Engineer: A lone phenylalanine sits on a strand in this site on an Actinomycetes toxin, and the binder is a nanobody.

The target sequence is: MYYSPCSTKLTARSTVTVRIHPRVAAKHPEISDDDVRSVFMSALRSRARDTDPVQWVGVGIDGNGRILEFIAVETSDGDWLVFHAMPATKKVLQEIGLRR

The starting nanobody is: QVQLQESGGGLVQPGSSLRLSCAASGFTFSDYDMHWVRQAPGKGPEWVSIITSKEDTTNYATSVKGRFSISRDNPSKTLYLQMNSLRPEDSAVYYCAREDHDNPVAIAFLDDGDYRGQGTQVTVSS

This is the structural model for those sequences.
């Protein structure tokens, strides 16, 4: 159980590149890429799935007070692609241990 | 059971247009978000475009925005990609893909392509 996935690695890099997949805006036009990036970088909780590549599922609060879920993969050493983001669901909250 | 079949590819000159089609069967086409993904020789898959099922909202990769247009016709269970102003870097095998409700990340990797077709080759050469 972790905060943000990008905070789980000891790295020499001073910057982290976080890209948001364009499908997110197509499915949820009310959620901006900046909102998603903020939630990913400051996640309240995240969990690695047993997948290849490793999918990181997490939850955070955006600048508008919305609780958002995300799924991200690391694309290169220290760079990330957030492939999924939307208002947090019961299923994801249960997966990461914030709800029974 | 799920079947997708792409067509409409070919060999064209730069600046040309092509229209790709994807015929779908074996599922309720109107319930699914649909994608185009392409793969050039020696490269990983590249996501191209999405069209959603409910509001026909679209989005595109930056490399094709303004030149490509995705559309769908739910009664005929057909997905389309109109490609204008084609460039040599657009050369690839193009696949249509159905987004899995439970595993949308699979679109990015094409590894478990149970929900994609065989592809159609587009070659743009000067």
């Amino acid at each position: 159980m972790y905060y943000s996935p990008c905070s789980t690695k000891l790295t020499a890099r001073s910057t982290v590149t976080v890209r948001i997949h364009p499908r997110v805006a197509a499915k949820h036009p009310e959620i901006s890429d900046d909102d998603v990036r903020s939630v990913f970088m400051s996640a309240l909780r995240s969990r690695a799935r047993d997948t290849d590549p490793v999918q990181w599922v997490g939850v955070g609060i955006d600048g508008n007070g919305r609780i958002l879920e995300f799924i991200a993969v690391e694309t290169s050493d220290g760079d990330w692609l957030v492939f999924h983001a939307m208002p947090a669901t019961k299923k994801v909250l249960q997966e990461i241990g914030l709800r029974r | 059971q799920v079947q997708l079949q792409e067509s409409g590819g070919g060999l064209v000159q730069p600046g040309s247009s092509l229209r790709l089609s994807c015929a779908a069967s074996g599922f309720t086409f109107s319930d699914y978000d649909m994608h185009w993904v392409r793969q050039a020789p020696g490269k990983g898959p590249e996501w191209v475009s999405i069209i959603t099922s409910k509001e026909d909202t679209t989005n595109y990769a930056t490399s094709v925005k303004g030149r490509f247009s995705i559309s769908r016709d739910n009664p005929s269970k057909t997905l389309y990609l109109q490609m204008n102003s084609l460039r040599p870097e657009d050369s690839a095998v193009y696949y249509c893909a159905r987004e899995d409700h439970d595993n949308p990340v699979a679109i990015a990797f094409l590894d478990d392509g149970d929900y994609r077709g065989q592809g159609t080759q587009v070659t743009v050469s000067s």

How do they meet?

Analyst: Every structure and every change in binding here is computed from a model of the interface, not measured. With each chain numbered sequentially, the nanobody's CDR1, CDR2 and framework meet the target from His21 to Lys27, a largely helical stretch. CDR3 reaches that helix too, along with the target's loop residue Pro53 and the phenylalanine, Phe83.

Engineer: What does I50D do in CDR2?

Analyst: The binder's Ile50 rests against target Arg23 and Lys27. The substitution is predicted to impair binding, so the start remains the parent, the design on which the next is built. No reliable pose emerges. An acid might seem to suit two basic residues, but this position probably meets the hydrocarbon parts of their side chains.

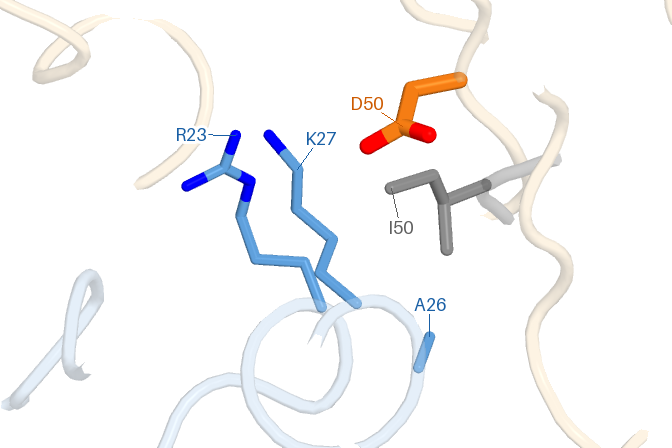
I50D beside target Arg23, Ala26 and Lys27, with the old side chain gray, the new one orange and target residues blue. The close-ups each come from a single predicted structure, whose polar contacts are dashed; some don't hold up in repeat predictions, and the text doesn't count them.

Engineer: And T58I, further along CDR2?

Analyst: Thr58 only grazes target Ala26. Predicted affinity falls sharply, and the design has no dependable pose. So slight a contact doesn't explain the loss.

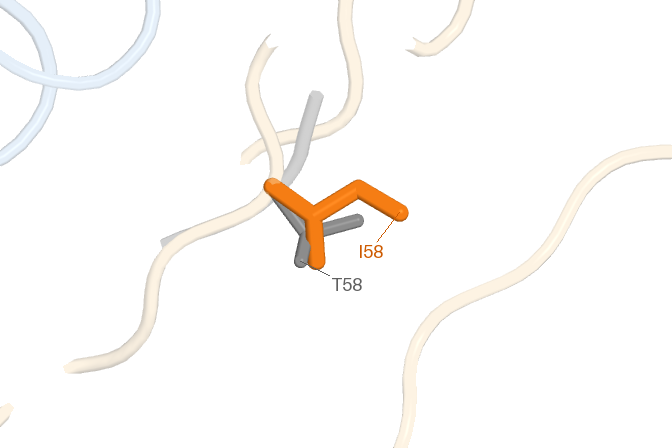
T58I laid onto the parent's pose, with no target residue close enough to draw.

Engineer: What about an aromatic ring in the same loop, T52F?

Analyst: Thr52 lies against Ala26 and Lys27 of the target helix. The substitution is predicted to destabilize the complex greatly. The nanobody can't be placed with confidence, but a ring may be too bulky for the space threonine fills.

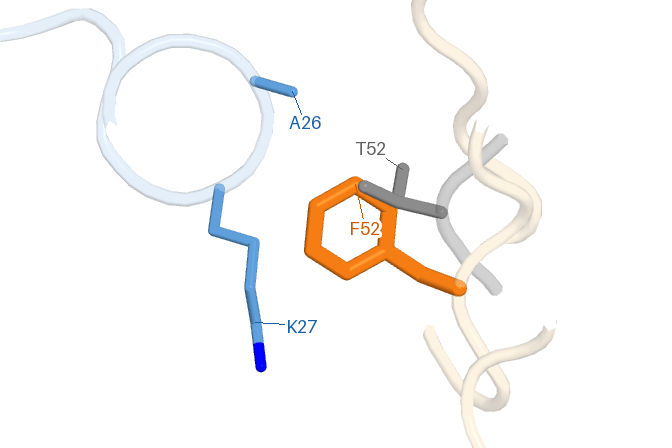
T52F with target Ala26 and Lys27.

Engineer: How does N103T fare in CDR3?

Analyst: Asn103 brushes Gln55 in a target loop. This design is predicted to bind far worse, and its pose is uncertain. The light contact explains little, though a beta-branched residue could distort CDR3.

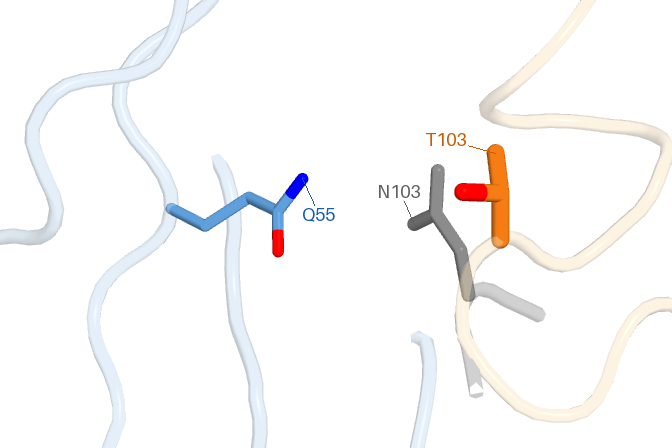
N103T overlaid on the parent's pose, near target Gln55.

Engineer: What happens with A108L?

Analyst: Ala108, in CDR3, touches target Phe83. Predicted affinity rises sharply, and this design becomes the parent. Leu108 meets the same ring, and its larger side chain probably buries more of that nonpolar surface than a methyl group can.

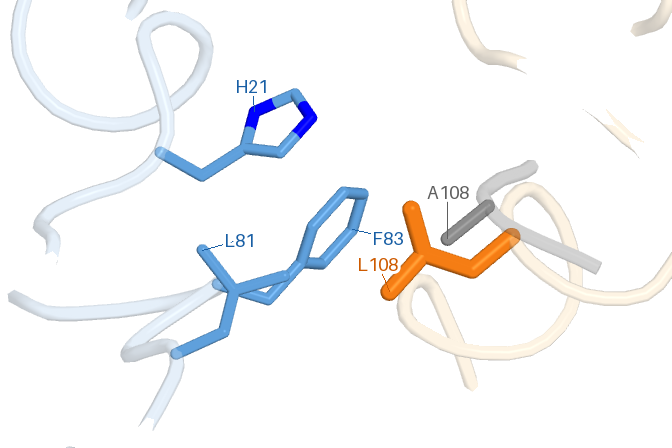
A108L among target His21, Leu81 and Phe83.

Engineer: And another leucine nearby, V105L?

Analyst: In the new parent, Val105 sits against target Gln55 and Phe83. The predicted effect is strongly negative, so valine stays. Leu105 still meets Phe83 but trades Gln55 for target Pro53, which suggests that the longer side chain can't settle where valine does.

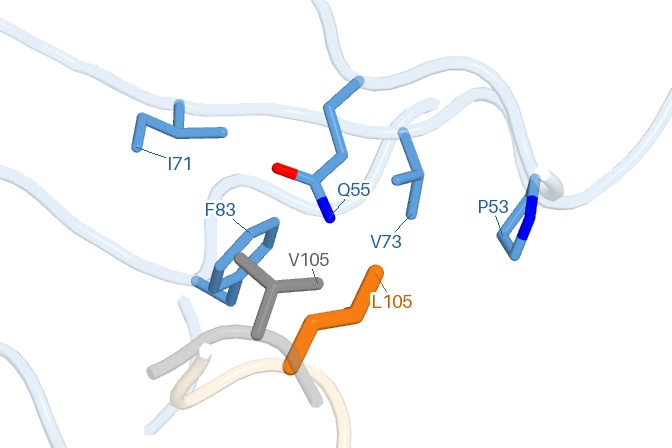
V105L with target Pro53, Gln55, Ile71, Val73 and Phe83.

Engineer: What does adding a hydroxyl with F109Y do?

Analyst: Phe109 of CDR3 leans on target Pro53. The substitution is predicted to improve binding and is carried forward with Leu108. Tyr109 keeps the proline contact. Aromatic rings pair well with proline, and a hydroxyl may suit a partly exposed position, though no new contact accounts for the gain.

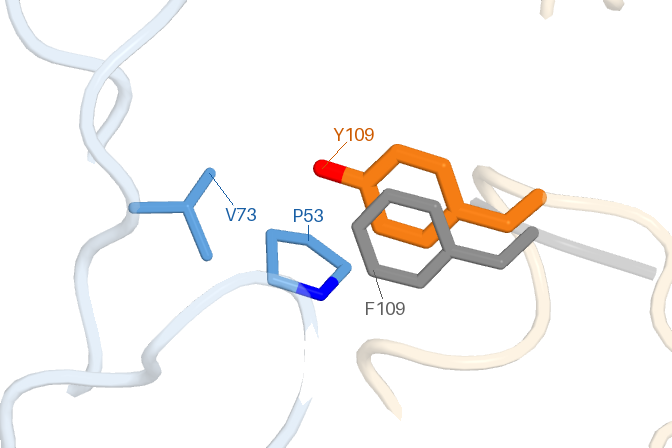
F109Y beside target Pro53 and Val73.

Engineer: What about Y109E at that same position?

Analyst: The parent's tyrosine lies against target Pro53. With glutamate the design is predicted to bind worse, so Tyr109 is kept. Glu109 still reaches the proline, but it has no aromatic face, and its charge may be unwelcome near target Asp52.

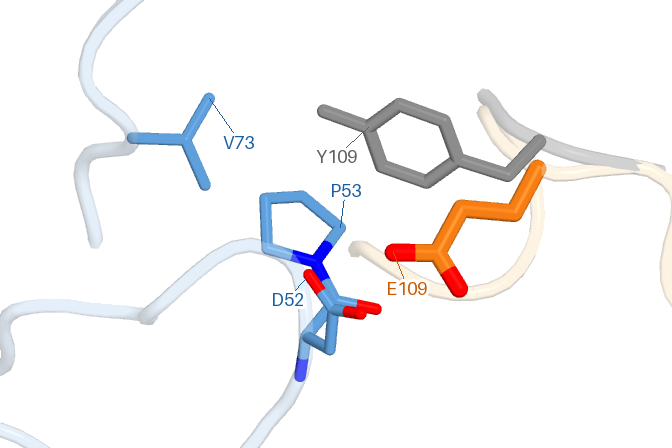
Y109E with target Asp52, Pro53 and Val73.

Engineer: How does P104N compare with the parent?

Analyst: Pro104, in CDR3, contacts both Arg23 and Phe83 of the target. Replacing it is predicted to destabilize the complex severely. Asn104 merely skims target Gln55. Elsewhere, binder Asn103 loses the hydrogen bond it makes to Gln55 in the parent, and binder Ile107 comes away from Phe83. Proline's rigidity probably holds the loop in a shape that positions its neighbours.

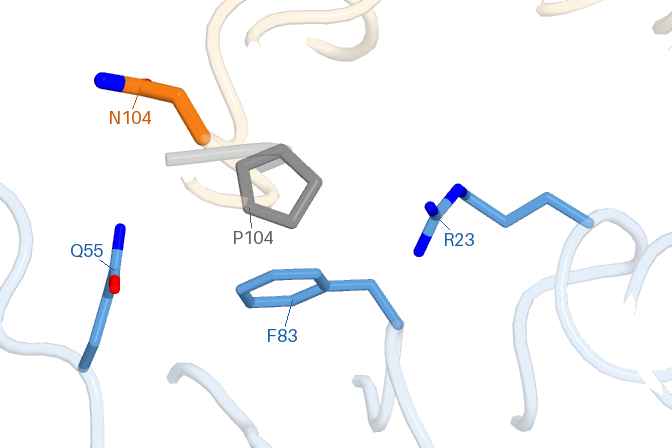
P104N among target Arg23, Gln55 and Phe83.

Engineer: Back in CDR2, what does I50T do?

Analyst: In this parent, Ile50 presses against target Arg23. Predicted affinity falls steeply, and no trustworthy pose results. Threonine keeps the branching but, like aspartate, is smaller and more polar than isoleucine. Both results point to a need for nonpolar bulk here.

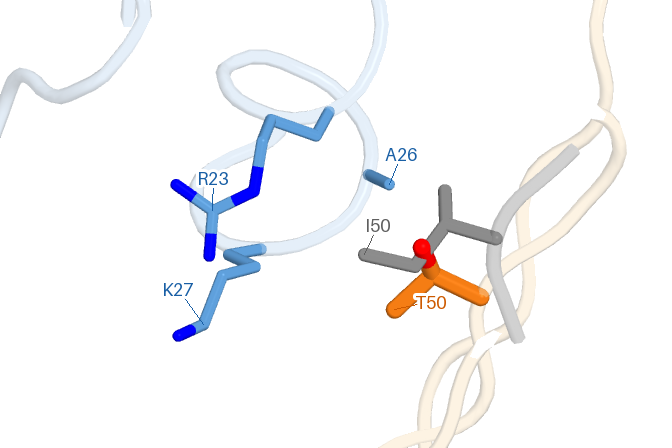
I50T beside target Arg23, Ala26 and Lys27.

Engineer: And swapping leucine for its isomer, L108I?

Analyst: Leu108 rests on target Phe83. The design is predicted to bind much worse, so leucine stays. Ile108 touches target His21 and Leu81 as well as Phe83, while binder Ile107 loses its hold on that ring. Branching closer to the backbone may displace the neighbour, at a cost the added contacts don't repay.

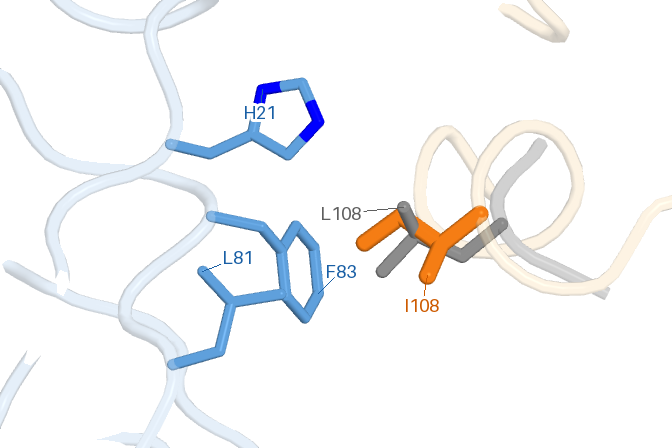
L108I with target His21, Leu81 and Phe83.

Engineer: What about E99L, near the start of CDR3?

Analyst: Glu99 forms salt bridges with target Arg23 and Lys27. The substitution is predicted to impair binding severely. There is no credible pose to inspect, but leucine cannot pair with either positive charge, which is the likely cost.

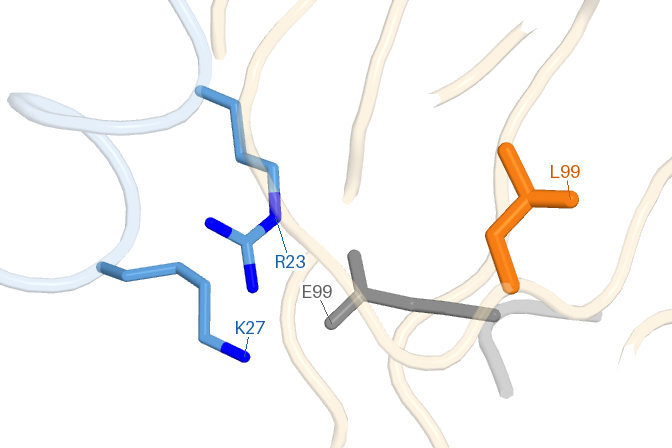
E99L laid onto the parent's pose, with target Arg23 and Lys27.

Engineer: How does T57L fare?

Analyst: Thr57, in CDR2, touches target Ala26. The predicted effect is large and negative, and the binding geometry is unresolved. Perhaps this spot at the end of the helix prefers a side chain capable of hydrogen bonding to a purely nonpolar one.

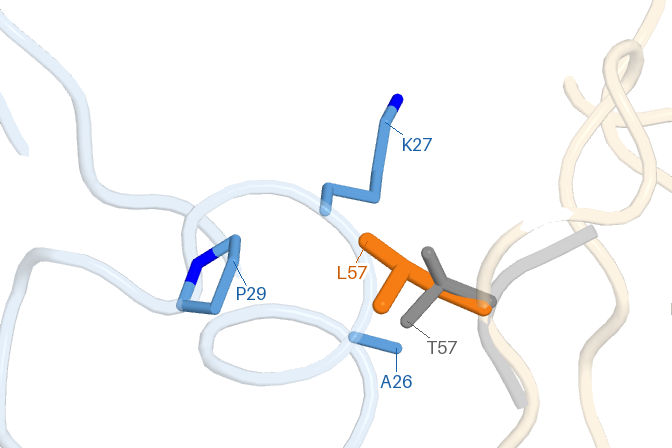
T57L near target Ala26, Lys27 and Pro29.

Engineer: And arginine there, T57R?

Analyst: The comparison is again with Thr57 against target Ala26. This substitution is predicted to stabilize the complex, and it joins Leu108 and Tyr109 in the parent. Arg57 hydrogen-bonds to the backbone of target Ala26 and Lys27 and lies along Pro29. Carbonyls at a helix's C-terminal end often lack partners, so a long, positively charged donor plausibly caps them.

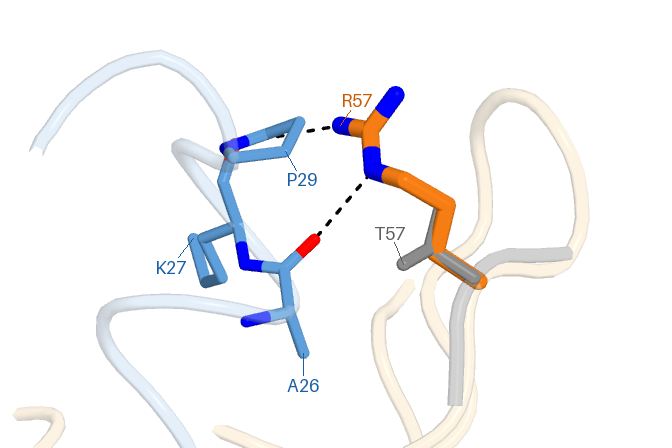
T57R near target Ala26, Lys27 and Pro29.

Engineer: What does D33G do in CDR1?

Analyst: Asp33 makes a salt bridge with target Lys27. Predicted affinity falls a long way, and the design has no well-defined pose. Losing the charge pair is the likely cause, though glycine may also loosen the loop.

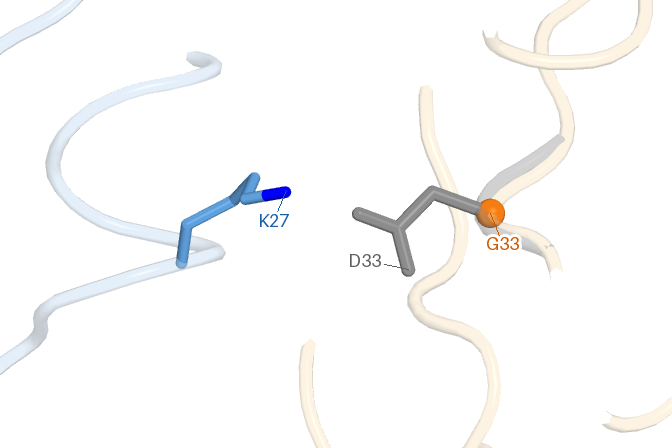
D33G overlaid on the parent's pose, beside target Lys27.

Engineer: What about adding a charge with G113K?

Analyst: Gly113, late in CDR3, has no lasting contact with the target. Predicted binding is essentially unchanged, and the parent stays as it is. Lys113 finds no consistent partner either, presumably because it lies outside the interface.

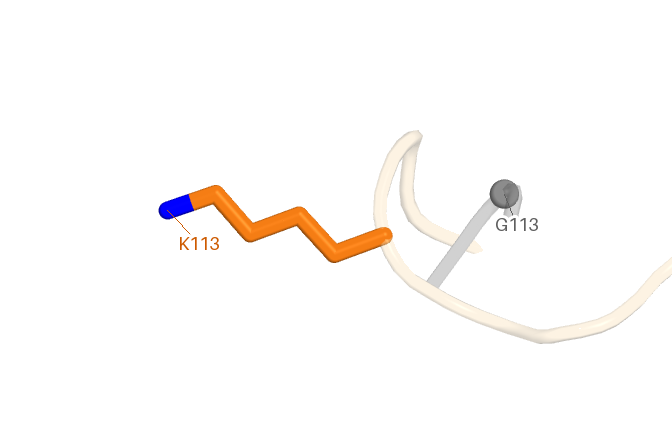
G113K, with no target residue near enough to draw.

Engineer: And removing a charge with D111G?

Analyst: Asp111 of CDR3 makes only glancing contact with target Asp52. The predicted effect is about neutral, so the substitution isn't carried forward. Gly111 has no persistent target contact, and the aspartate seems to contribute little either way.

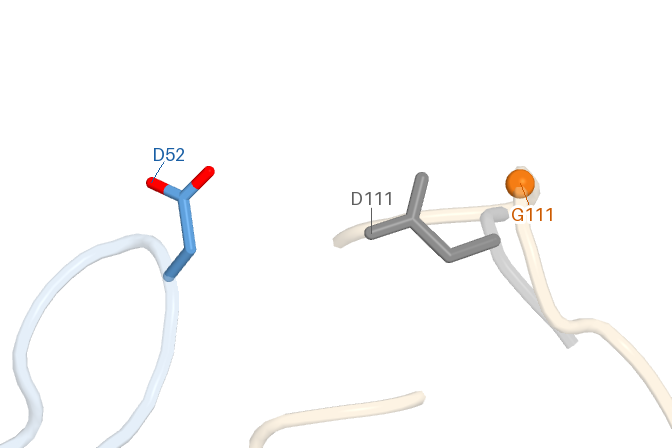
D111G near target Asp52.

Engineer: Which design comes out best overall?

Analyst: The one carrying T57R, F109Y and A108L. It is predicted to bind far better than the start, and its interface is modelled with confidence.

Its sequence is: QVQLQESGGGLVQPGSSLRLSCAASGFTFSDYDMHWVRQAPGKGPEWVSIITSKEDRTNYATSVKGRFSISRDNPSKTLYLQMNSLRPEDSAVYYCAREDHDNPVAILYLDDGDYRGQGTQVTVSS

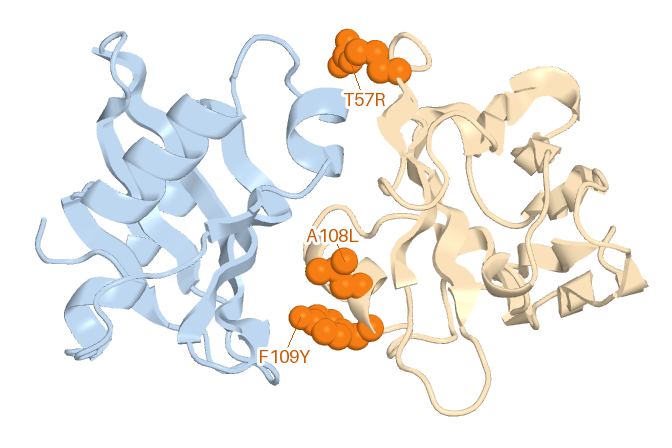
The whole final complex, with the target pale blue, the nanobody pale orange and the side chains that differ from the start as orange spheres.

Engineer: So what does this target want from a binder?

Analyst: At the target helix, the predictions favor acids facing the basic residues: binder Asp33 with Lys27, and Glu99 with both Arg23 and Lys27. Beside them they favor nonpolar Ile50, compact Thr52, and Arg57 donating hydrogen bonds to the helix end. Binder Trp47 and Asn59 also meet target Pro22, though no substitution tests them.

Around target Phe83, they favor a closely fitted nonpolar cluster of binder Pro104, Val105, Ile107 and Leu108, with aromatic Tyr109 against target Pro53. Polar contacts complete the modelled interface, with binder Asp102 pairing with target Lys91 and binder Asn103 hydrogen-bonding to target Gln55.

They argue against removing the binder's acids at 33 and 99, and against small polar residues at 50, a bulky ring at 52, leucine at 57 or an acid at 109. They also favor keeping Pro104, and even Thr58 and Asn103, whose contacts look minor at the start. Near the target's phenylalanine, nonpolar character alone isn't enough: substitutions as conservative as V105L and L108I carry large predicted losses.